Designing a minibinder for an HPr family phosphocarrier protein

The site on this HPr family phosphocarrier protein from Salipaludibacillus mixes nonpolar side chains with polar groups across helices and loops. A binder has to cover that uneven surface without stranding polar atoms away from water.

Target sequence: MKLSKDIQLNEPFNMSKVLKLVQLCSTFSSDIYIHKNMTAYNSKCVLGTANIIISMKENDHFFISADGSDAKEALDQVGAFFEKTGAESPVKV

Starting binder, a helical protein of 93 residues: GEEEEDDERRERRRRRFQRLFRRLARLIEELREEARGLDPEEARRIIQRIHREFDRIMFKAFAEGDEDAIVRKVSEFVDRMTALLRERKKAAQ

Structure prediction before any mutation:
């Protein structure tokens, strides 16, 4: 099953976060791709993922696709990774 | 103070990664174009090997947790790809 999800980047990635993203994507059996400017990048490959993600700026738009039996869970977790990673938890009561 | 200096260091490191990855992506694309003109099947194998080796190097450096080491390893990889491209261009003449 092939699914997709639109993403808006809320802050730039450093290299450590790029590698964590590749690790996360590699835990799913689905093929996961990052799509920007009519080009698809394999999210399970560091060079491809770093090439596109490290150059992105705050508020850049792209989408991710997942094709496989765990596609829904993959998009949910990868989408959440993009959405919440800008907040290193400010302490709030 | 110290927080502003730390932020400036992180931004300098991020910009350095951006420059290195842009250059690496250009070198890989040039290598793909050069190799495709000679033997497309061998070109695919070379590019696959480059990606696998890069991923291995990056995840090893990530496990060590030193971003300066990661920068050095990316720089070394760029140098290796530059030399490889030069050698392949000479052989094509």
């Amino acid at each position: 099953m092939k699914l997709s999800k639109d993403i808006q980047l809320n802050e730039p990635f450093n290299m450590s976060k790029v590698l964590k993203l590749v690790q996360l994507c590699s835990t799913f059996s689905s093929d996961i791709y990052i799509h920007k400017n009519m080009t698809a990048y394999n999210s399970k490959c560091v060079l491809g993922t770093a090439n596109i993600i490290i150059s992105m700026k705050e508020n850049d738009h792209f989408f991710i696709s997942a094709d496989g039996s765990d596609a829904k869970e993959a998009l949910d977790q990868v989408g959440a990774f993009f959405e919440k990673t800008g907040a290193e938890s400010p302490v709030k009561v | 103070g110290e927080e502003e200096e730390d932020d400036e260091r992180r931004e300098r490191r991020r910009r350095r990664f951006q420059r290195l990855f842009r250059r690496l992506a250009r070198l890989i694309e040039e290598l793909r174009e050069e190799a495709r003109g000679l033997d497309p099947e061998e070109a695919r194998r070379i590019i696959q090997r480059i990606h696998r080796e890069f991923d291995r190097i990056m995840f090893k450096a990530f496990a060590e947790g030193d971003e300066d080491a990661i920068v050095r390893k990316v720089s070394e990889f760029v140098d290796r790809m530059t030399a490889l491209l030069r050698e392949r261009k000479k052989a094509a003449q």

All structures here are computed, and each mutation's effect is inferred from how the modelled interface is rated, with nothing measured. Each trial mutates the baseline, meaning the best design so far.

Trial 1 is D55L, in binder helix 2, where the aspartate touches target C45 and V46 and hydrogen bonds to the V46 backbone. Predicted affinity decreases sharply, and no reliable pose emerges. Leucine's side chain cannot accept a hydrogen bond, so the binder probably loses an anchor.

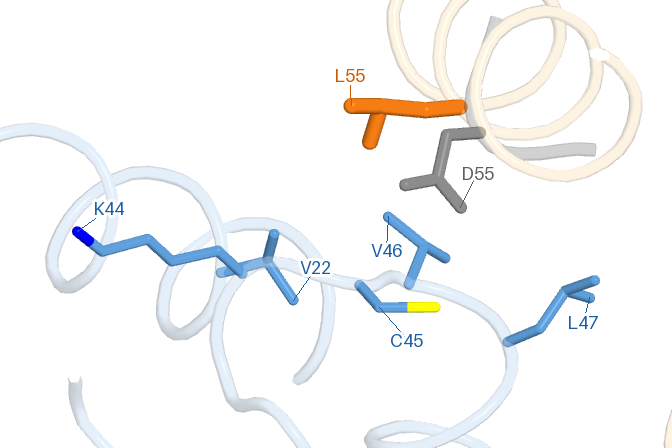
D55L near target C45, V46 and L47, with the old side chain gray, the new one orange and target residues blue. In every panel, a dashed line is a polar contact in that particular model; only those that persist from model to model count as bonds in the text.

Trial 2, F59L, replaces a helix 2 ring that lies against target L19, V22, Q23 and V46. The mutation is predicted to impair binding severely. The complex is too uncertain to read contacts from, but leucine may be too short to span these residues.

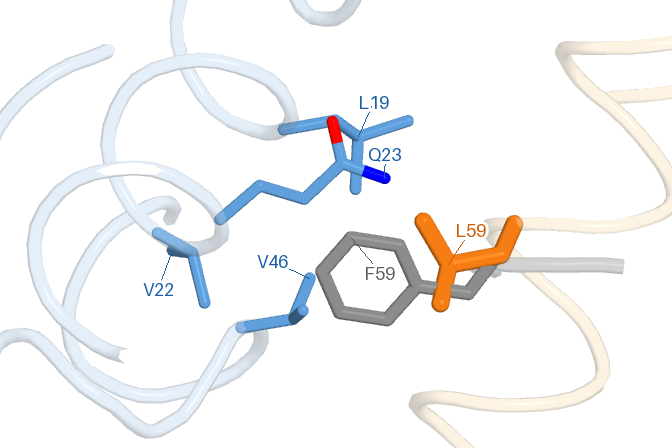
F59L beside target L19, V22, Q23 and V46.

In trial 3, F21I changes a helix 1 residue touching target M15, L47 and A50. It is predicted to improve binding and becomes the baseline. Isoleucine keeps L47 and A50 and reaches target N51, while binder E67, I70 and V71 in helix 3 take over M15. The smaller nonpolar side chain plausibly lets that helix settle against the methionine.

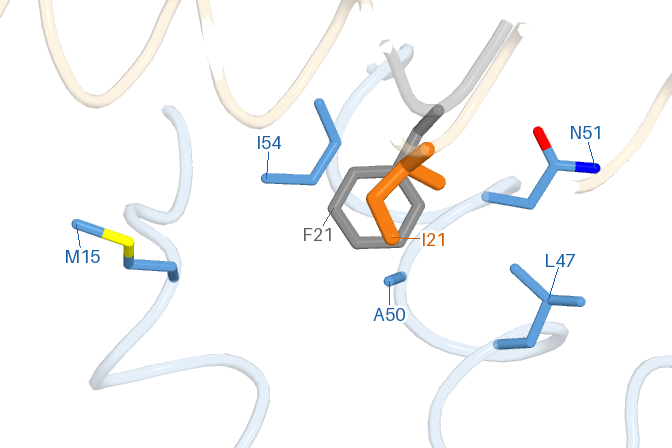
F21I among target M15, L47, A50, N51 and I54.

Trial 4 applies F59L to the new baseline, where the ring still meets target L19, V22, Q23 and V46. The variant is inferior by the score. This time there is a credible pose, in which leucine holds only Q23 and V46, and binder F62 also touches Q23. The loss of L19 and V22 suggests insufficient reach.

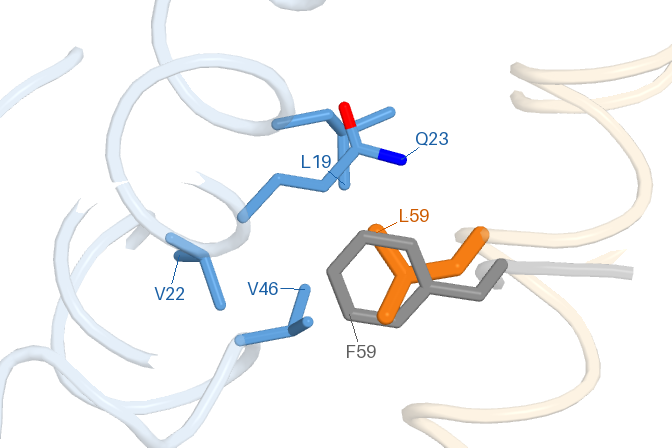
F59L with target L19, V22, Q23 and V46.

Trial 5, R15Q, alters a helix 1 arginine with no lasting target contact. Predicted affinity is essentially unchanged, and the baseline keeps R15. Glutamine also stays clear of the target, which probably explains why removing the charge matters little.

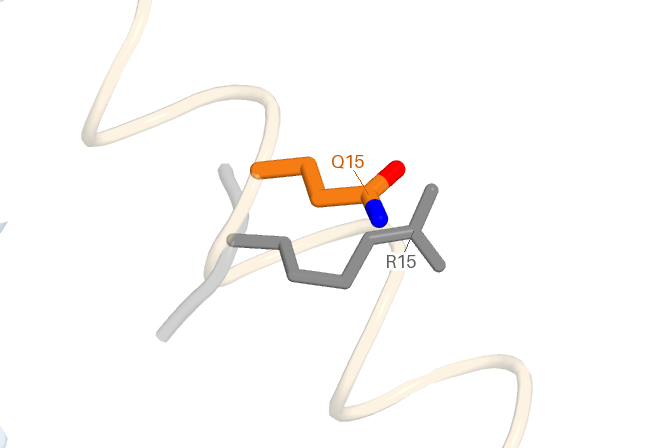
R15Q, with no target residue near enough to draw.

Trial 6 is R14Y, at a helix 1 residue that hydrogen bonds to the backbone of target F13. The mutation is predicted to be tolerated, without displacing the baseline. Tyrosine retains a bond to F13 and adds packing on target N14 and M15, but the extra contact brings no evident benefit.

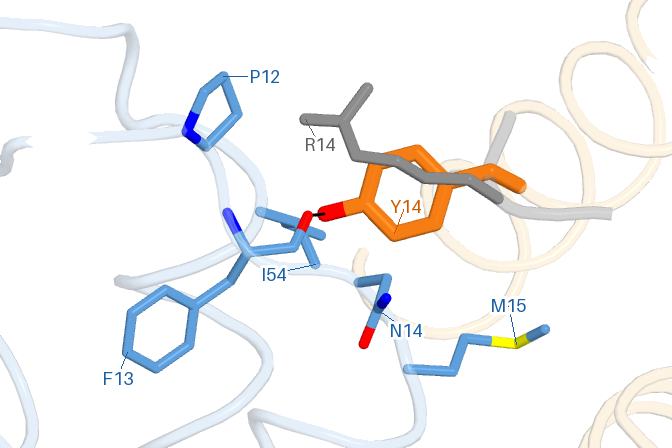
R14Y near target P12, F13, N14, M15 and I54.

In trial 7, H51V replaces a helix 2 histidine resting on target C45 and L47. The score is about level, so H51 stays. Valine only grazes C45, suggesting that the histidine's packing is dispensable.

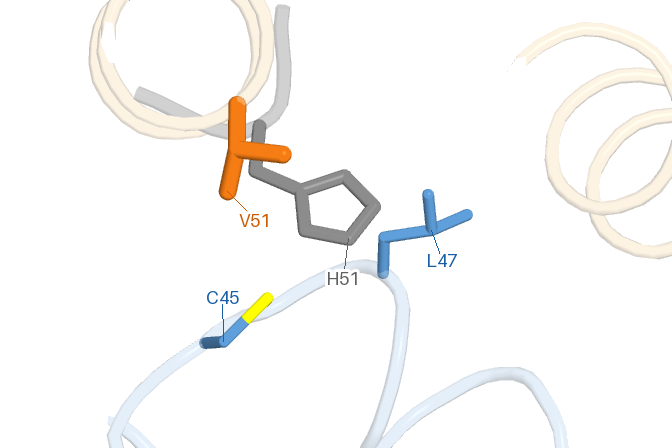
H51V beside target C45 and L47.

Trial 8, F59M, acts on the ring that covers target L19, V22, Q23 and V46. It is predicted to be neutral and is not carried forward. Methionine gives up V46 but keeps L19 and V22, both of which leucine loses. A long, flexible nonpolar chain can apparently stand in for the ring.

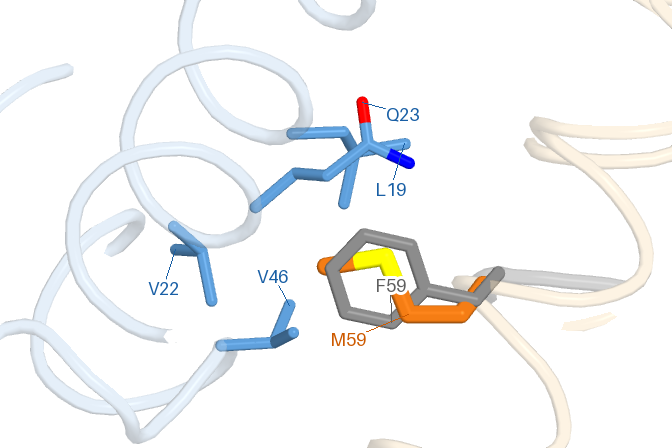
F59M facing target L19, V22, Q23 and V46.

Trial 9 is L24E, at a helix 1 leucine in contact with target L47. The mutation is predicted to be highly damaging, and the binder has no dependable placement. A carboxylate against L47 would probably shed water without finding a polar partner, and it may also disturb the binder's own packing.

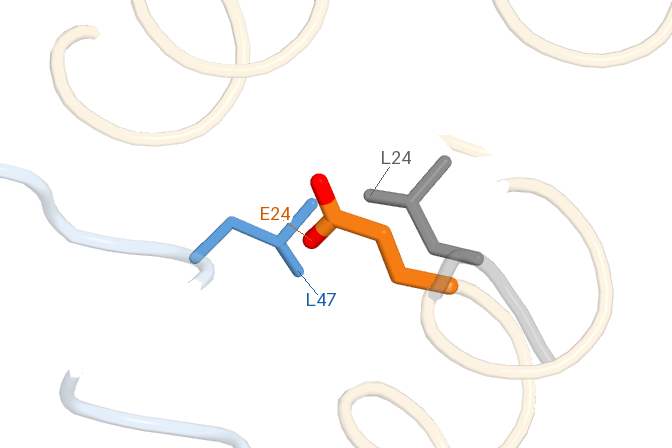
L24E near target L47, with the variant overlaid on the earlier design's pose.

Trial 10, F54W, enlarges a helix 2 ring that sits on target V46 and L47. Predicted affinity decreases steeply. With no trustworthy pose to inspect, a reasonable guess is that the larger indole does not fit the space.

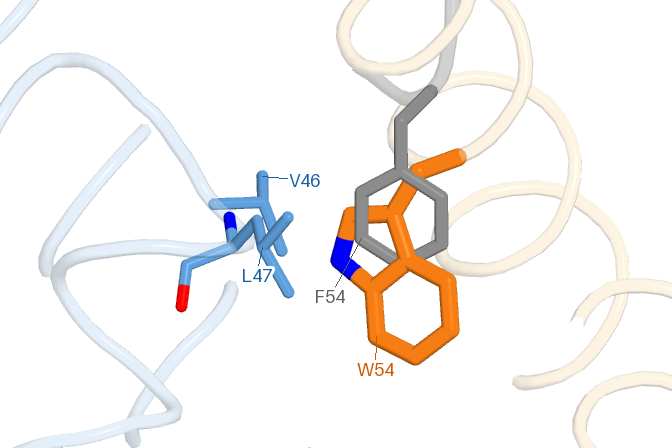
F54W next to target V46 and L47.

In trial 11, I21W replaces the isoleucine lying against target L47, A50 and N51. It is predicted to impair binding. Tryptophan keeps those partners, adds target M15, V46 and I54, and hydrogen bonds to N51. However, the pose shifts: binder M58 gains M15, while binder L24 and H51 lose L47 and binder F62 loses target K20. The bulky ring seems to win local contacts at the expense of the overall fit.

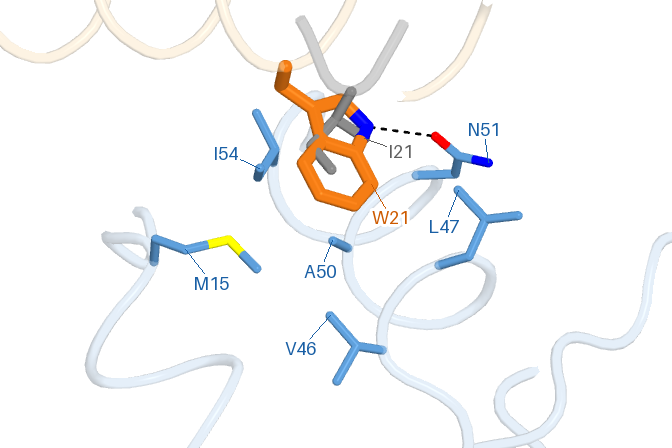
I21W among target M15, V46, L47, A50, N51 and I54.

Trial 12 is F54L, at the phenylalanine covering target V46 and L47. The variant is far inferior by the score. Leucine touches the same residues, and binder M58 gains target L19, so the contacts do not explain the drop. Since tryptophan also fares badly, phenylalanine's particular size and shape may matter.

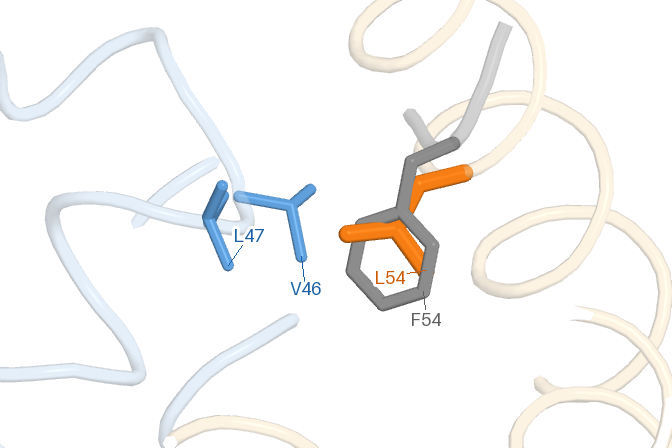
F54L beside target V46 and L47.

Trial 13, D55F, replaces the aspartate that touches target V46 and bonds to its backbone. The mutation is predicted to be very damaging, leaving the binder's position uncertain. Like leucine, phenylalanine offers nonpolar surface where the backbone appears to need a polar partner.

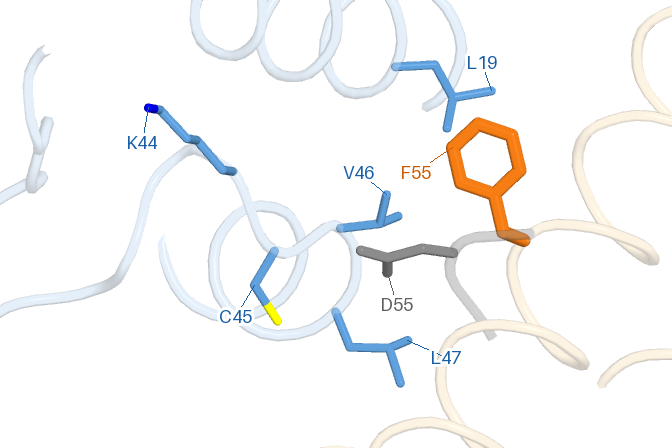
D55F near target L19, K44, C45, V46 and L47.

Trial 14 is I21Q, at the helix 1 contact with target L47, A50 and N51. Predicted affinity decreases greatly, and no convincing complex forms. An amide could in principle pair with N51, but it is probably a poor cover for nonpolar L47 and A50.

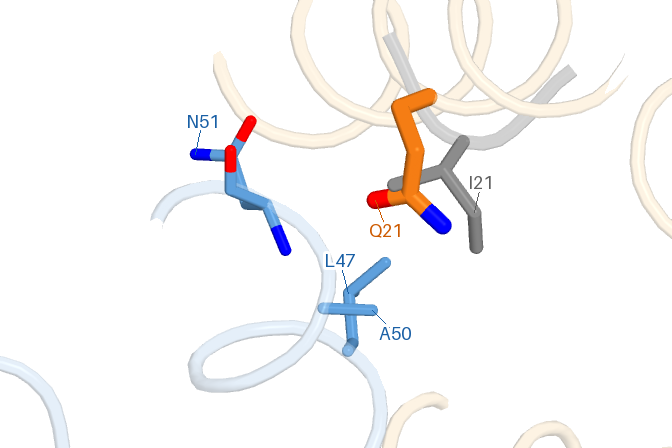
I21Q with target L47, A50 and N51.

In trial 15, F62A removes a helix 2 ring that contacts target S16, L19 and K20. This is predicted to impair binding. Alanine merely brushes L19, and although binder M58 now reaches that leucine, a methyl group likely leaves too much of the target helix uncovered.

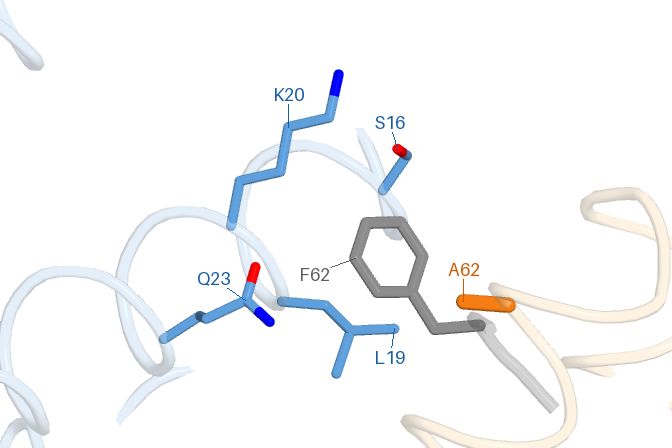
F62A facing target S16, L19, K20 and Q23.

Trial 16, F62L, changes the same ring on target S16, L19 and K20. The mutation is predicted to be advantageous and joins F21I in the baseline. Leucine keeps all these partners, and binder M58 gains L19. M58 does that with alanine too, so the benefit probably depends on trimming bulk while still covering the target helix.

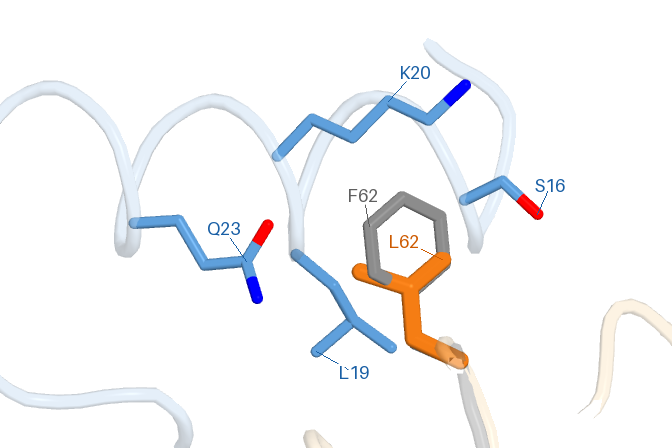
F62L near target S16, L19, K20 and Q23, with the old binder overlaid on the new pose.

Trial 17 is H51D, at the histidine touching target C45 and L47. The variant is inferior by the score. Aspartate makes no persistent target contact, though binder F59 regains target L19. Valine is tolerated with little contact, so the likelier problem is a negative charge near this nonpolar patch and binder D55.

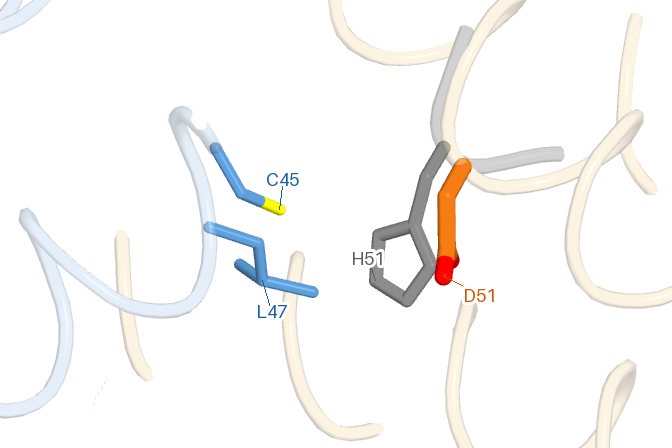
H51D beside target C45 and L47.

Trial 18, D55A, shortens the aspartate that packs against target V46 and bonds to its backbone. It is predicted to impair binding severely. Alanine still touches V46, but the hydrogen bond is gone. Binder Q18 gains a bond to the target I54 backbone, and binder F54 and F59 pick up target A50 and L19, respectively. Meanwhile binder F17 loses target A50, F59 loses target V22 and L62 loses target K20. With small and large replacements all faring badly, the missing V46 bond is the likeliest common cause.

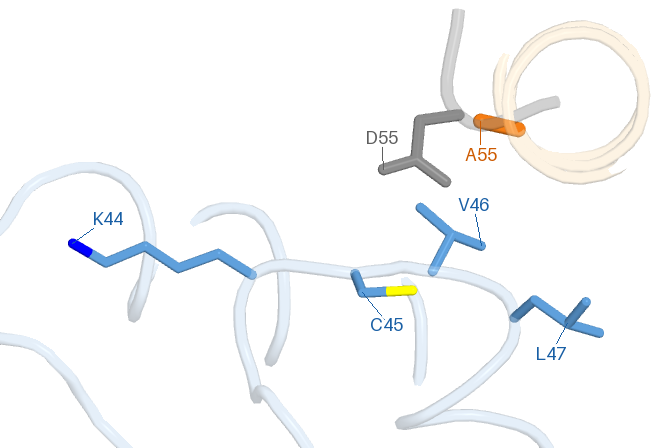
D55A near target K44, C45, V46 and L47.

The best design overall carries F21I and F62L. It is far superior to the start by the score, and its interface is predicted with confidence.

Final binder: GEEEEDDERRERRRRRFQRLIRRLARLIEELREEARGLDPEEARRIIQRIHREFDRIMFKALAEGDEDAIVRKVSEFVDRMTALLRERKKAAQ

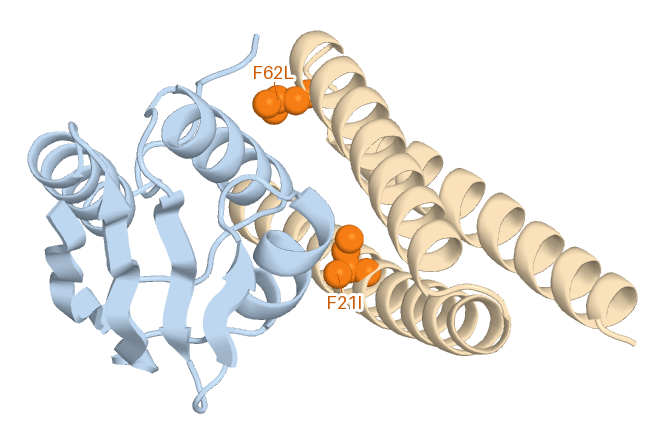
The final complex, with the target pale blue, the binder pale orange and the side chains that differ from the start as orange spheres.

The predictions favor a closely fitted nonpolar surface around target V46 and L47, anchored by a hydrogen bond from binder D55 to the V46 backbone. On the binder, position 54 favors phenylalanine over both leucine and tryptophan, and position 24 favors leucine over glutamate. Position 59 needs the reach of phenylalanine or methionine toward the target helix bearing L19 and V22. Medium aliphatic side chains do best at 21 and 62: isoleucine against target L47, A50 and N51, which seems to leave room for helix 3 at target M15, and leucine against target S16, L19 and K20. Binder positions 14, 15 and 51 allow some variation.

The predictions argue against nonpolar replacements for D55, acidic residues at 24 or 51, glutamine or tryptophan at 21, leucine at 59 and alanine at 62. Extra contacts alone do not raise predicted affinity on this target, and the favored side chains are those that fit without pushing the rest of the binder out of place.